Engineer: This site on a bacterial orphan protein is mostly helical and mixes greasy side chains with acids and amides. How does a nanobody cover the first kind while finding partners for the others?

The target is: MVSKPNQIQTTSQYGLGDPDARFCVYVANRPPMLEYQALAQIQPLCRGEIALINQACGNGWRKVFNVYAKLLFALPQTPLFTFHQHAASWQDYRDSRLLQNGSDTALLFSAPQLEPVTDRIHIIAGRTFAKALLEQGLAAQLQWLTAEFAIDKRQRLLVCPYFDYRQLNNEKIDYLVSLIRQLETF

The starting nanobody is: QVQLAETGGGLVQPGGARTLSCAASESSIAYYNLGWYRQAPGKPRELVAEIGLIDITSYGDSLKGRFTISRDNAANTVNLQMNNLAPEDTALYYCNAKRSRITGIDDYWGQGTQVTVSS

Predicted starting complex, target first:
């Protein structure tokens, strides 16, 4: 009997942010800090903690948090999403809300848990990471809209470029915002 | 800027079928909401079908079920399948591409292709 390939573990999620987040971004790597290397749950950040990660882990992680904040600040307020309500800038939003308890945002280092009925939106940051997740058994059927963006509408799942200004510039953020809005009303 | 070219028009017998195709150039249609419109002589232009960025569709009144819009981002085309055609469907059919931007709306039109259903 040939054993089946390894399935993605679907019962454990870990990363940074709101444990009840409806807006979930998935990245392949976690910050190289002891606090996060053994993380086995979704851990809310405290005010100032993003700055500490930036200081300890460098420019790559700074860009991830900045792009995430820019994306959320660019989303129009709706009854479903009010990410930047009362924030004066994306920098203010990053520092005061992003990935904190009650923020409705998460940055996850585990594979997406795709549920048939949910109000969650899942965003895999990076085409290469998305393909690796599919090879590892992620139960999604991606439709590639462009070379860098894909969707599975039923799973409320998007693939976009990695969170770096060169890969997800302002025009691509605008496109991603448009995809999220149409997915939200689907 | 996207340029749009419609093909597939012509003379059709009542009850017949026809597929209109719109080829885009200069830009990818993946970034655009797309549509087909028609205008009969002496009448205002009306919506036939539209398809969003993630393939959510809508149709003009009484056209759903007979007409189907589809997009192919890889081929850079948007198509309109028309079934059970009647003389009332005689019109000039236009392809349209729209993109909302912070600074306004990009809105592009083809020159149109004539569909004539004989009585």
């Amino acid at each position: 009997m040939v054993s089946k390939p390894n399935q993605i573990q679907t019962t454990s999620q870990y990363g940074l942010g709101d444990p009840d987040a409806r807006f979930c971004v998935y990245v392949a790597n976690r910050p190289p800090m002891l606090e996060y290397q053994a993380l086995a749950q979704i851990q809310p950040l405290c005010r100032g903690e993003i700055a500490l990660i930036n200081q300890a882990c460098g420019n790559g992680w700074r860009k991830v948090f900045n792009v995430y904040a820019k994306l959320l600040f660019a989303l129009p307020q709706t009854p479903l999403f009010t990410f930047h309500q009362h924030a004066a800038s994306w920098q203010d939003y990053r520092d005061s809300r992003l990935l904190q308890n009650g923020s409705d945002t998460a940055l996850l280092f585990s594979a997406p848990q795709l549920e048939p009925v949910t109000d969650r939106i899942h965003i895999i940051a990076g085409r290469t990471f998305a393909k690796a997740l599919l090879e590892q058994g992620l139960a999604a059927q991606l439709q590639w809209l462009t070379a860098e963006f894909a969707i599975d509408k039923r799973q409320r799942l998007l693939v976009c470029p990695y969170f770096d200004y060169r890969q997800l510039n302002n025009e691509k953020i605008d496109y991603l915002v448009s995809l999220i809005r149409q997915l939200e009303t689907f | 800027q996207v340029q749009l070219a419609e093909t597939g028009g012509g003379l059709v017998q009542p009850g017949g079928a026809r597929t209109l195709s719109c080829a885009a150039s200069e830009s990818s249609i993946a970034y655009y909401n797309l549509g087909w419109y028609r205008q009969a002589p002496g009448k205002p232009r009306e919506l036939v079908a539209e398809i969003g960025l993630i393939d959510i569709t809508s149709y003009g009144d009484s056209l759903k079920g007979r007409f189907t819009i589809s997009r192919d981002n890889a081929a850079n085309t948007v198509n309109l399948q028309m079934n059970n055609l009647a003389p009332e469907d005689t019109a000039l059919y236009y392809c349209n591409a729209k993109r909302s931007r912070i600074t306004g709306i990009d809105d592009y039109w083809g020159q149109g292709t004539q569909v004539t259903v004989s009585s």

Analyst: Every structure and binding effect here comes from calculation, not experiment. Numbering runs sequentially along each chain, without an antibody scheme. Each design is compared with the template, the best so far.

Engineer: In CDR2, binder Leu53 rests against target Tyr175, Ser178, Leu179 and Gln182, and its backbone hydrogen-bonds to Gln182. What is the net effect of L53P?

Analyst: A predicted loss in binding, with no reliable placement on the target. Proline probably covers less of this helix, and it also constrains the backbone.

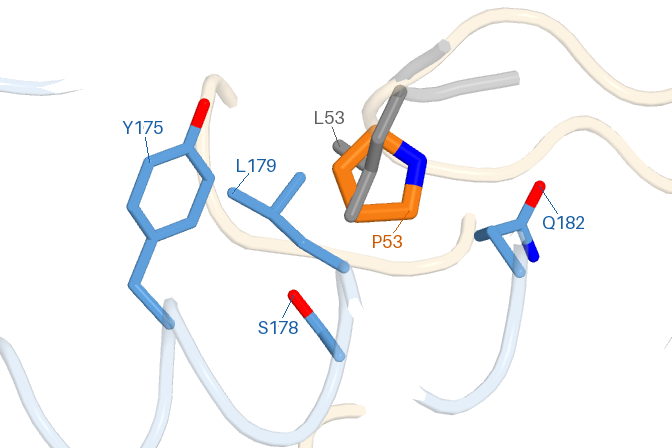
L53P beside target Tyr175, Ser178, Leu179 and Gln182, with the old side chain gray, the new one orange and target residues blue. Here and below, any dashes link polar atoms that lie close in one sampled model; the text counts only contacts that most of the models share.

Engineer: Binder Ile54 contacts target Ile151, Lys153, Gln182 and Leu183, with backbone hydrogen bonds to Lys153 and Gln182. Does I54S lose or gain affinity?

Analyst: It is predicted to lose affinity. The binding geometry becomes uncertain; serine is likely too small and polar for the patch around Ile151 and Leu183.

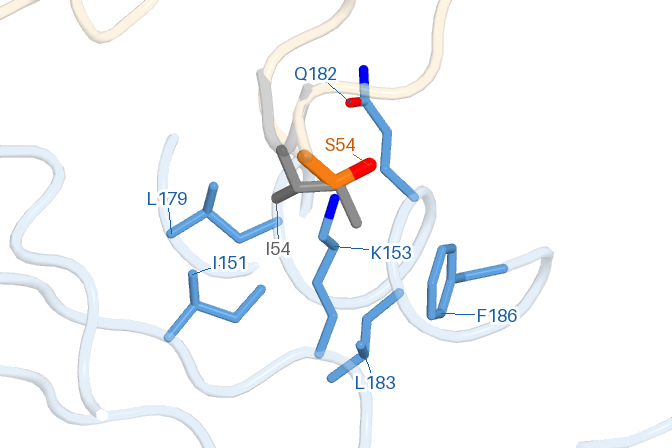
I54S laid onto the template's pose, near target Ile151, Lys153, Gln182 and Leu183.

Engineer: In CDR1, binder Tyr31 lies against target Thr146 and Tyr175. What is your best estimate for Y31G?

Analyst: It weakens binding, by this estimate. No dependable pose emerges, plausibly because glycine removes the ring that spans those two residues.

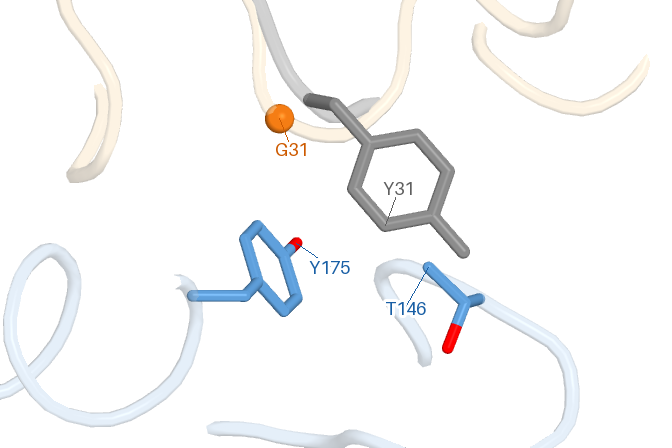
Y31G laid onto the template's pose, with target Thr146 and Tyr175.

Engineer: Binder Ser58 in CDR2 has no lasting target contact, and Arg101 in CDR3 only grazes target Glu171. Is S58T with R101Y expected to enhance or reduce affinity?

Analyst: It is expected to enhance it, and this design becomes the template. Neither new residue touches the target consistently, so the contacts don't explain the gain, and neither edit can be credited alone.

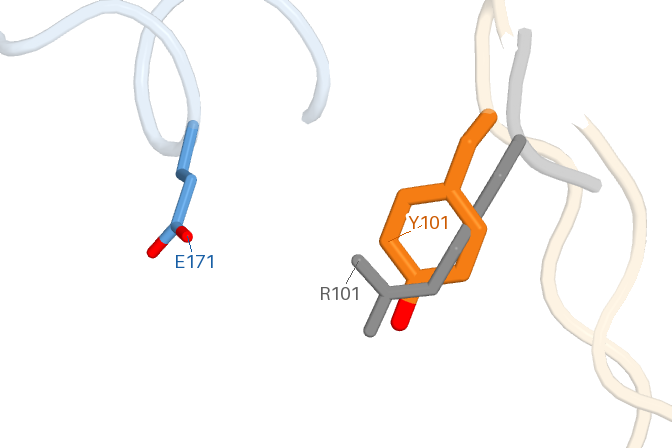
R101Y near target Glu171.

Engineer: Binder Ala30 hydrogen-bonds through its backbone to target Tyr175, while Tyr31 meets Thr146 and Tyr175. Can I order A30L with Y31L without losing binding?

Analyst: No, predicted binding drops sharply, and the pose is unresolved. Extra bulk at 30, loss of the ring at 31, or both could be responsible.

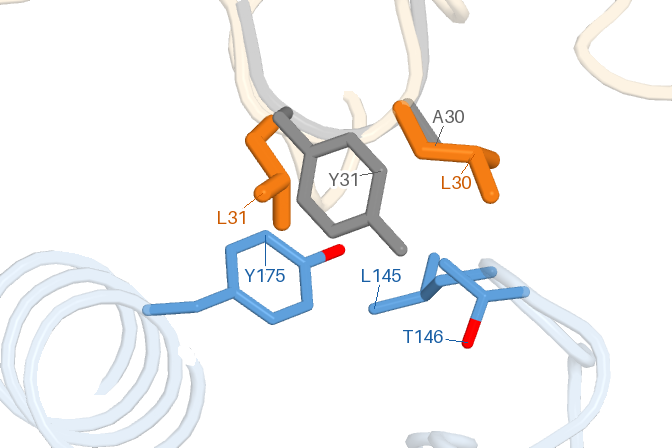
A30L and Y31L laid onto the template's pose, near target Leu145, Thr146 and Tyr175.

Engineer: In CDR3, binder Ile102 sits against target Asp174. What does I102R do to binding overall?

Analyst: It gives a predicted net gain and joins the template. Arg102 reaches target Ala74 as well as Asp174, and binder Tyr101 now settles against Glu171. A long, positive side chain probably suits this acidic stretch better than a short hydrocarbon.

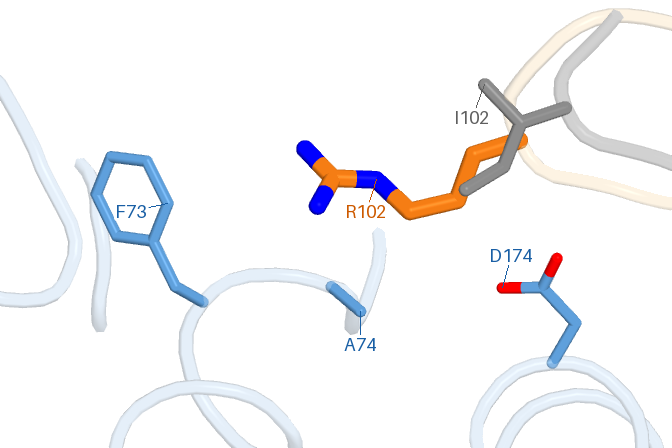
I102R with target Phe73, Ala74 and Asp174.

Engineer: Binder Asn33 in CDR1 hydrogen-bonds to target Gln182. With N33D, is affinity gained or lost?

Analyst: Gained, in the prediction, so Asp33 is carried forward. The hydrogen bond to Gln182 remains. A carboxylate may accept it more strongly than an amide does, though the unchanged contact leaves the cause open.

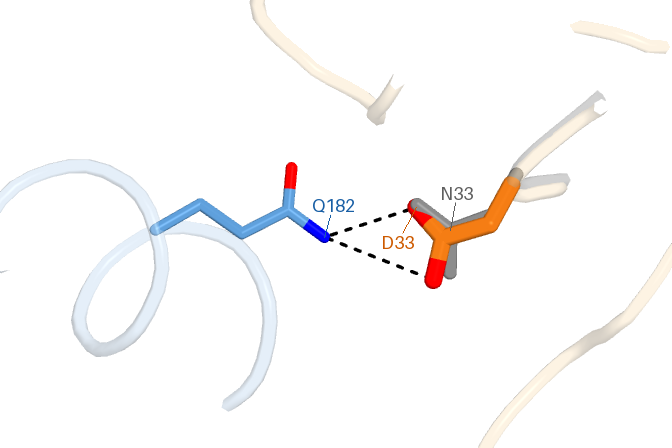
N33D beside target Gln182.

Engineer: Back to binder Leu53, lying along the target helix from Tyr175 to Gln182. Would you estimate that L53T strengthens, weakens or preserves binding?

Analyst: It weakens it greatly, by this estimate, leaving no trustworthy pose. Threonine is shorter and more polar, so like proline it probably cannot reproduce leucine's fit.

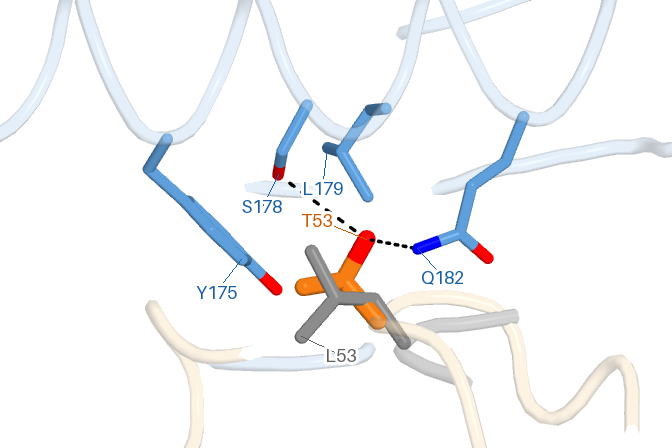
L53T with target Tyr175, Ser178, Leu179 and Gln182.

Engineer: Binder Ala30 has that backbone bond to target Tyr175. Is A30K expected to be enhancing or reducing?

Analyst: It is expected to reduce affinity substantially. Lys30 touches target Thr146, but the bond to Tyr175 disappears. The longer side chain may shift the loop.

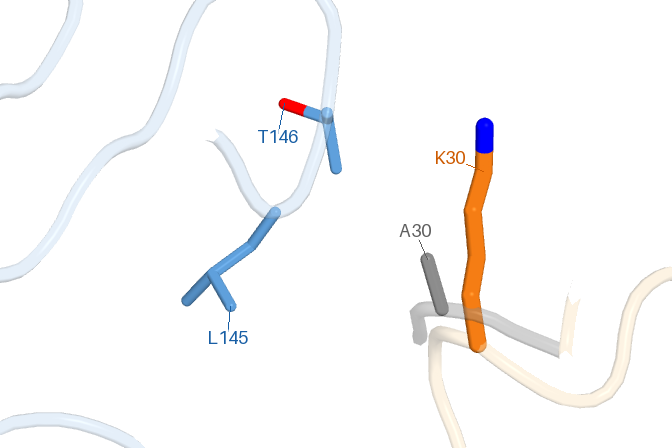
A30K near target Leu145 and Thr146.

Engineer: Binder Tyr31 still spans target Thr146 and Tyr175. Is Y31E safe to order?

Analyst: No, binding likely falls a long way. Glu31 keeps contact with Tyr175 but loses Thr146 and sits close to target Glu171, another negative charge. Binder Ala30 also loses its bond to Tyr175, and Arg102 no longer lies against Asp174. Repulsion probably compounds the loss of the ring.

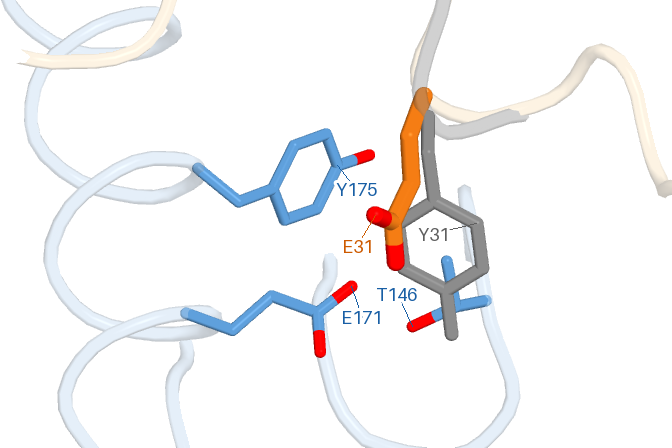
Y31E with target Thr146, Glu171 and Tyr175.

Engineer: What is the net effect of A30Q, again at the binder alanine whose backbone bonds to target Tyr175?

Analyst: A large predicted loss. Like lysine, glutamine reaches target Thr146 and gives up the backbone bond. Since it is neutral, size looks a likelier problem than charge.

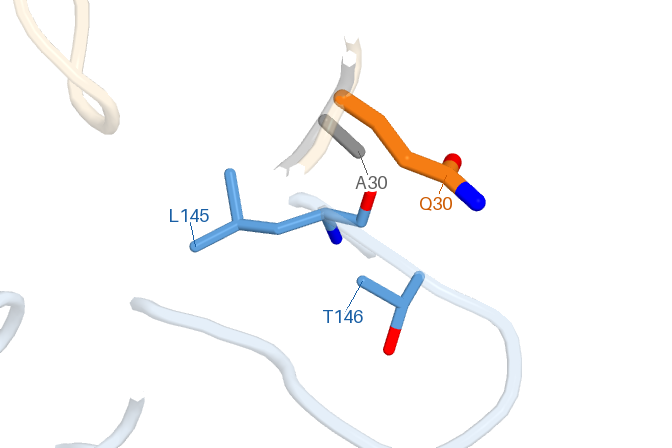
A30Q near target Leu145 and Thr146.

Engineer: Binder Tyr101 now hydrogen-bonds to target Glu171 and rests against Glu171 and Asp174, while Tyr31 contacts Thr146 and Tyr175. Does Y31D with Y101F lose or gain affinity?

Analyst: It loses a great deal of predicted affinity, and its placement is uncertain. Phenylalanine lacks the hydroxyl that could bond to Glu171, while aspartate swaps a ring for an acid. The earlier losses at 31 suggest Y31D could suffice, so the hydroxyl's value remains unknown.

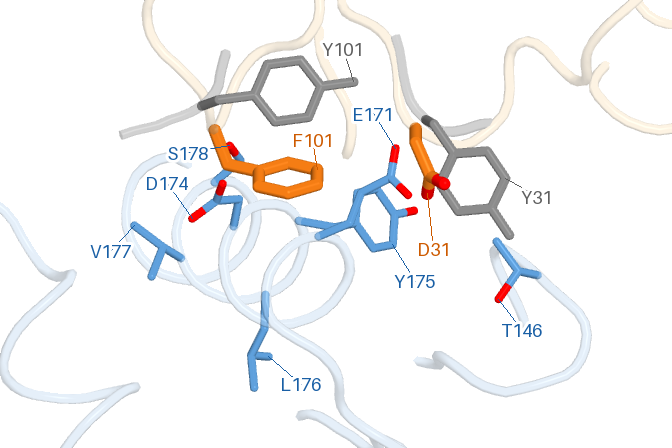
Y31D and Y101F laid onto the template's pose, with target Thr146, Glu171, Asp174 and Tyr175.

Engineer: Binder Gly52 in CDR2 just brushes target Gln182. How do you estimate G52E fares?

Analyst: It weakens binding severely, by this estimate, with no convincing arrangement on the target. Glutamate may crowd Gln182 or disturb the loop carrying binder Leu53 and Ile54.

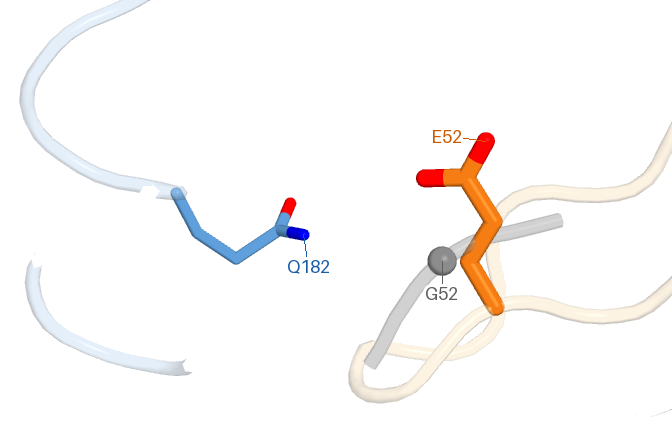
G52E beside target Gln182.

Engineer: Binder Leu53 contacts target Tyr175, Ser178, Leu179 and Gln182. Should L53Y enhance or reduce affinity?

Analyst: It is expected to reduce it steeply, and no pose can be relied on. With proline, threonine and the larger tyrosine all losing, this spot seems to select for leucine's shape as well as its greasiness.

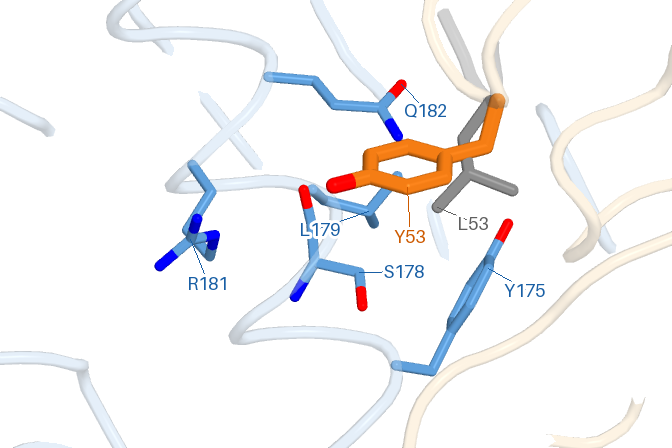
L53Y laid onto the template's pose, with target Tyr175, Ser178, Leu179, Arg181 and Gln182.

Engineer: In CDR3, binder Ser100 lightly touches target Asp174 and Ser178. Arg102 lies against Ala74 and Asp174, now with a salt bridge to the latter. Can I order S100L with R102D and keep binding?

Analyst: No, predicted binding drops heavily. Leu100 only skims Ser178, and Asp102 holds no stable contact. Replacing a salt bridge partner with an acid is a plausible cause, but the edits are not separated.

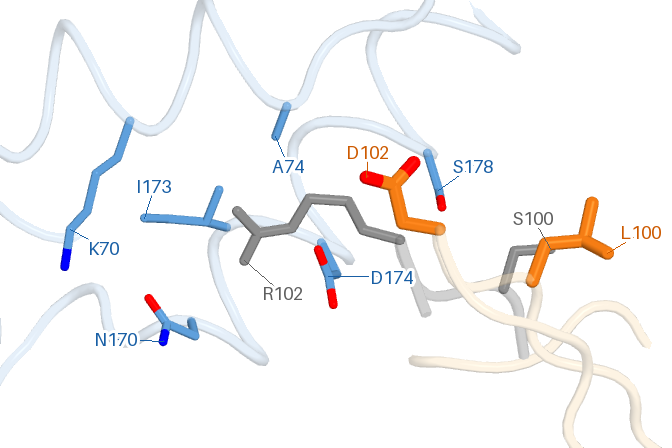
S100L and R102D near target Ala74, Asp174 and Ser178.

Engineer: Which design comes out best?

Analyst: The one carrying N33D, S58T, R101Y and I102R. It is predicted to bind far better than the start, with a confidently modelled interface.

Its sequence is: QVQLAETGGGLVQPGGARTLSCAASESSIAYYDLGWYRQAPGKPRELVAEIGLIDITTYGDSLKGRFTISRDNAANTVNLQMNNLAPEDTALYYCNAKRSYRTGIDDYWGQGTQVTVSS

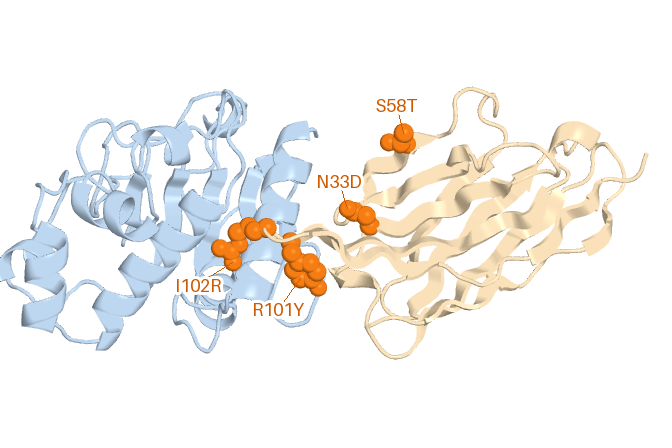
The final complex, with the target pale blue, the binder pale orange and side chains that differ from the start as orange spheres.

Engineer: So what does this target want from a binder?

Analyst: The predictions favor a hydrophobic CDR2: Leu53 against target Tyr175 and Leu179, Ile54 against Ile151 and Leu183, and Ile56, which is never varied, against Phe186. In CDR1 they favor a small Ala30 whose backbone bonds to target Tyr175, the Tyr31 ring across Thr146 and Tyr175, and Asp33 bonding to Gln182.

In CDR3 they favor positive and hydrogen-bonding side chains facing the target's acids. Binder Arg99, also unvaried, pairs with Glu171, Arg102 pairs with Asp174, and Tyr101 touches both, though its own contribution is not isolated.

They argue against long side chains at binder position 30, glutamate at 52, reshaping Leu53, a small polar residue at 54, and losing the ring at 31. Acid suits position 33, but is probably best kept away from target Glu171 and Asp174.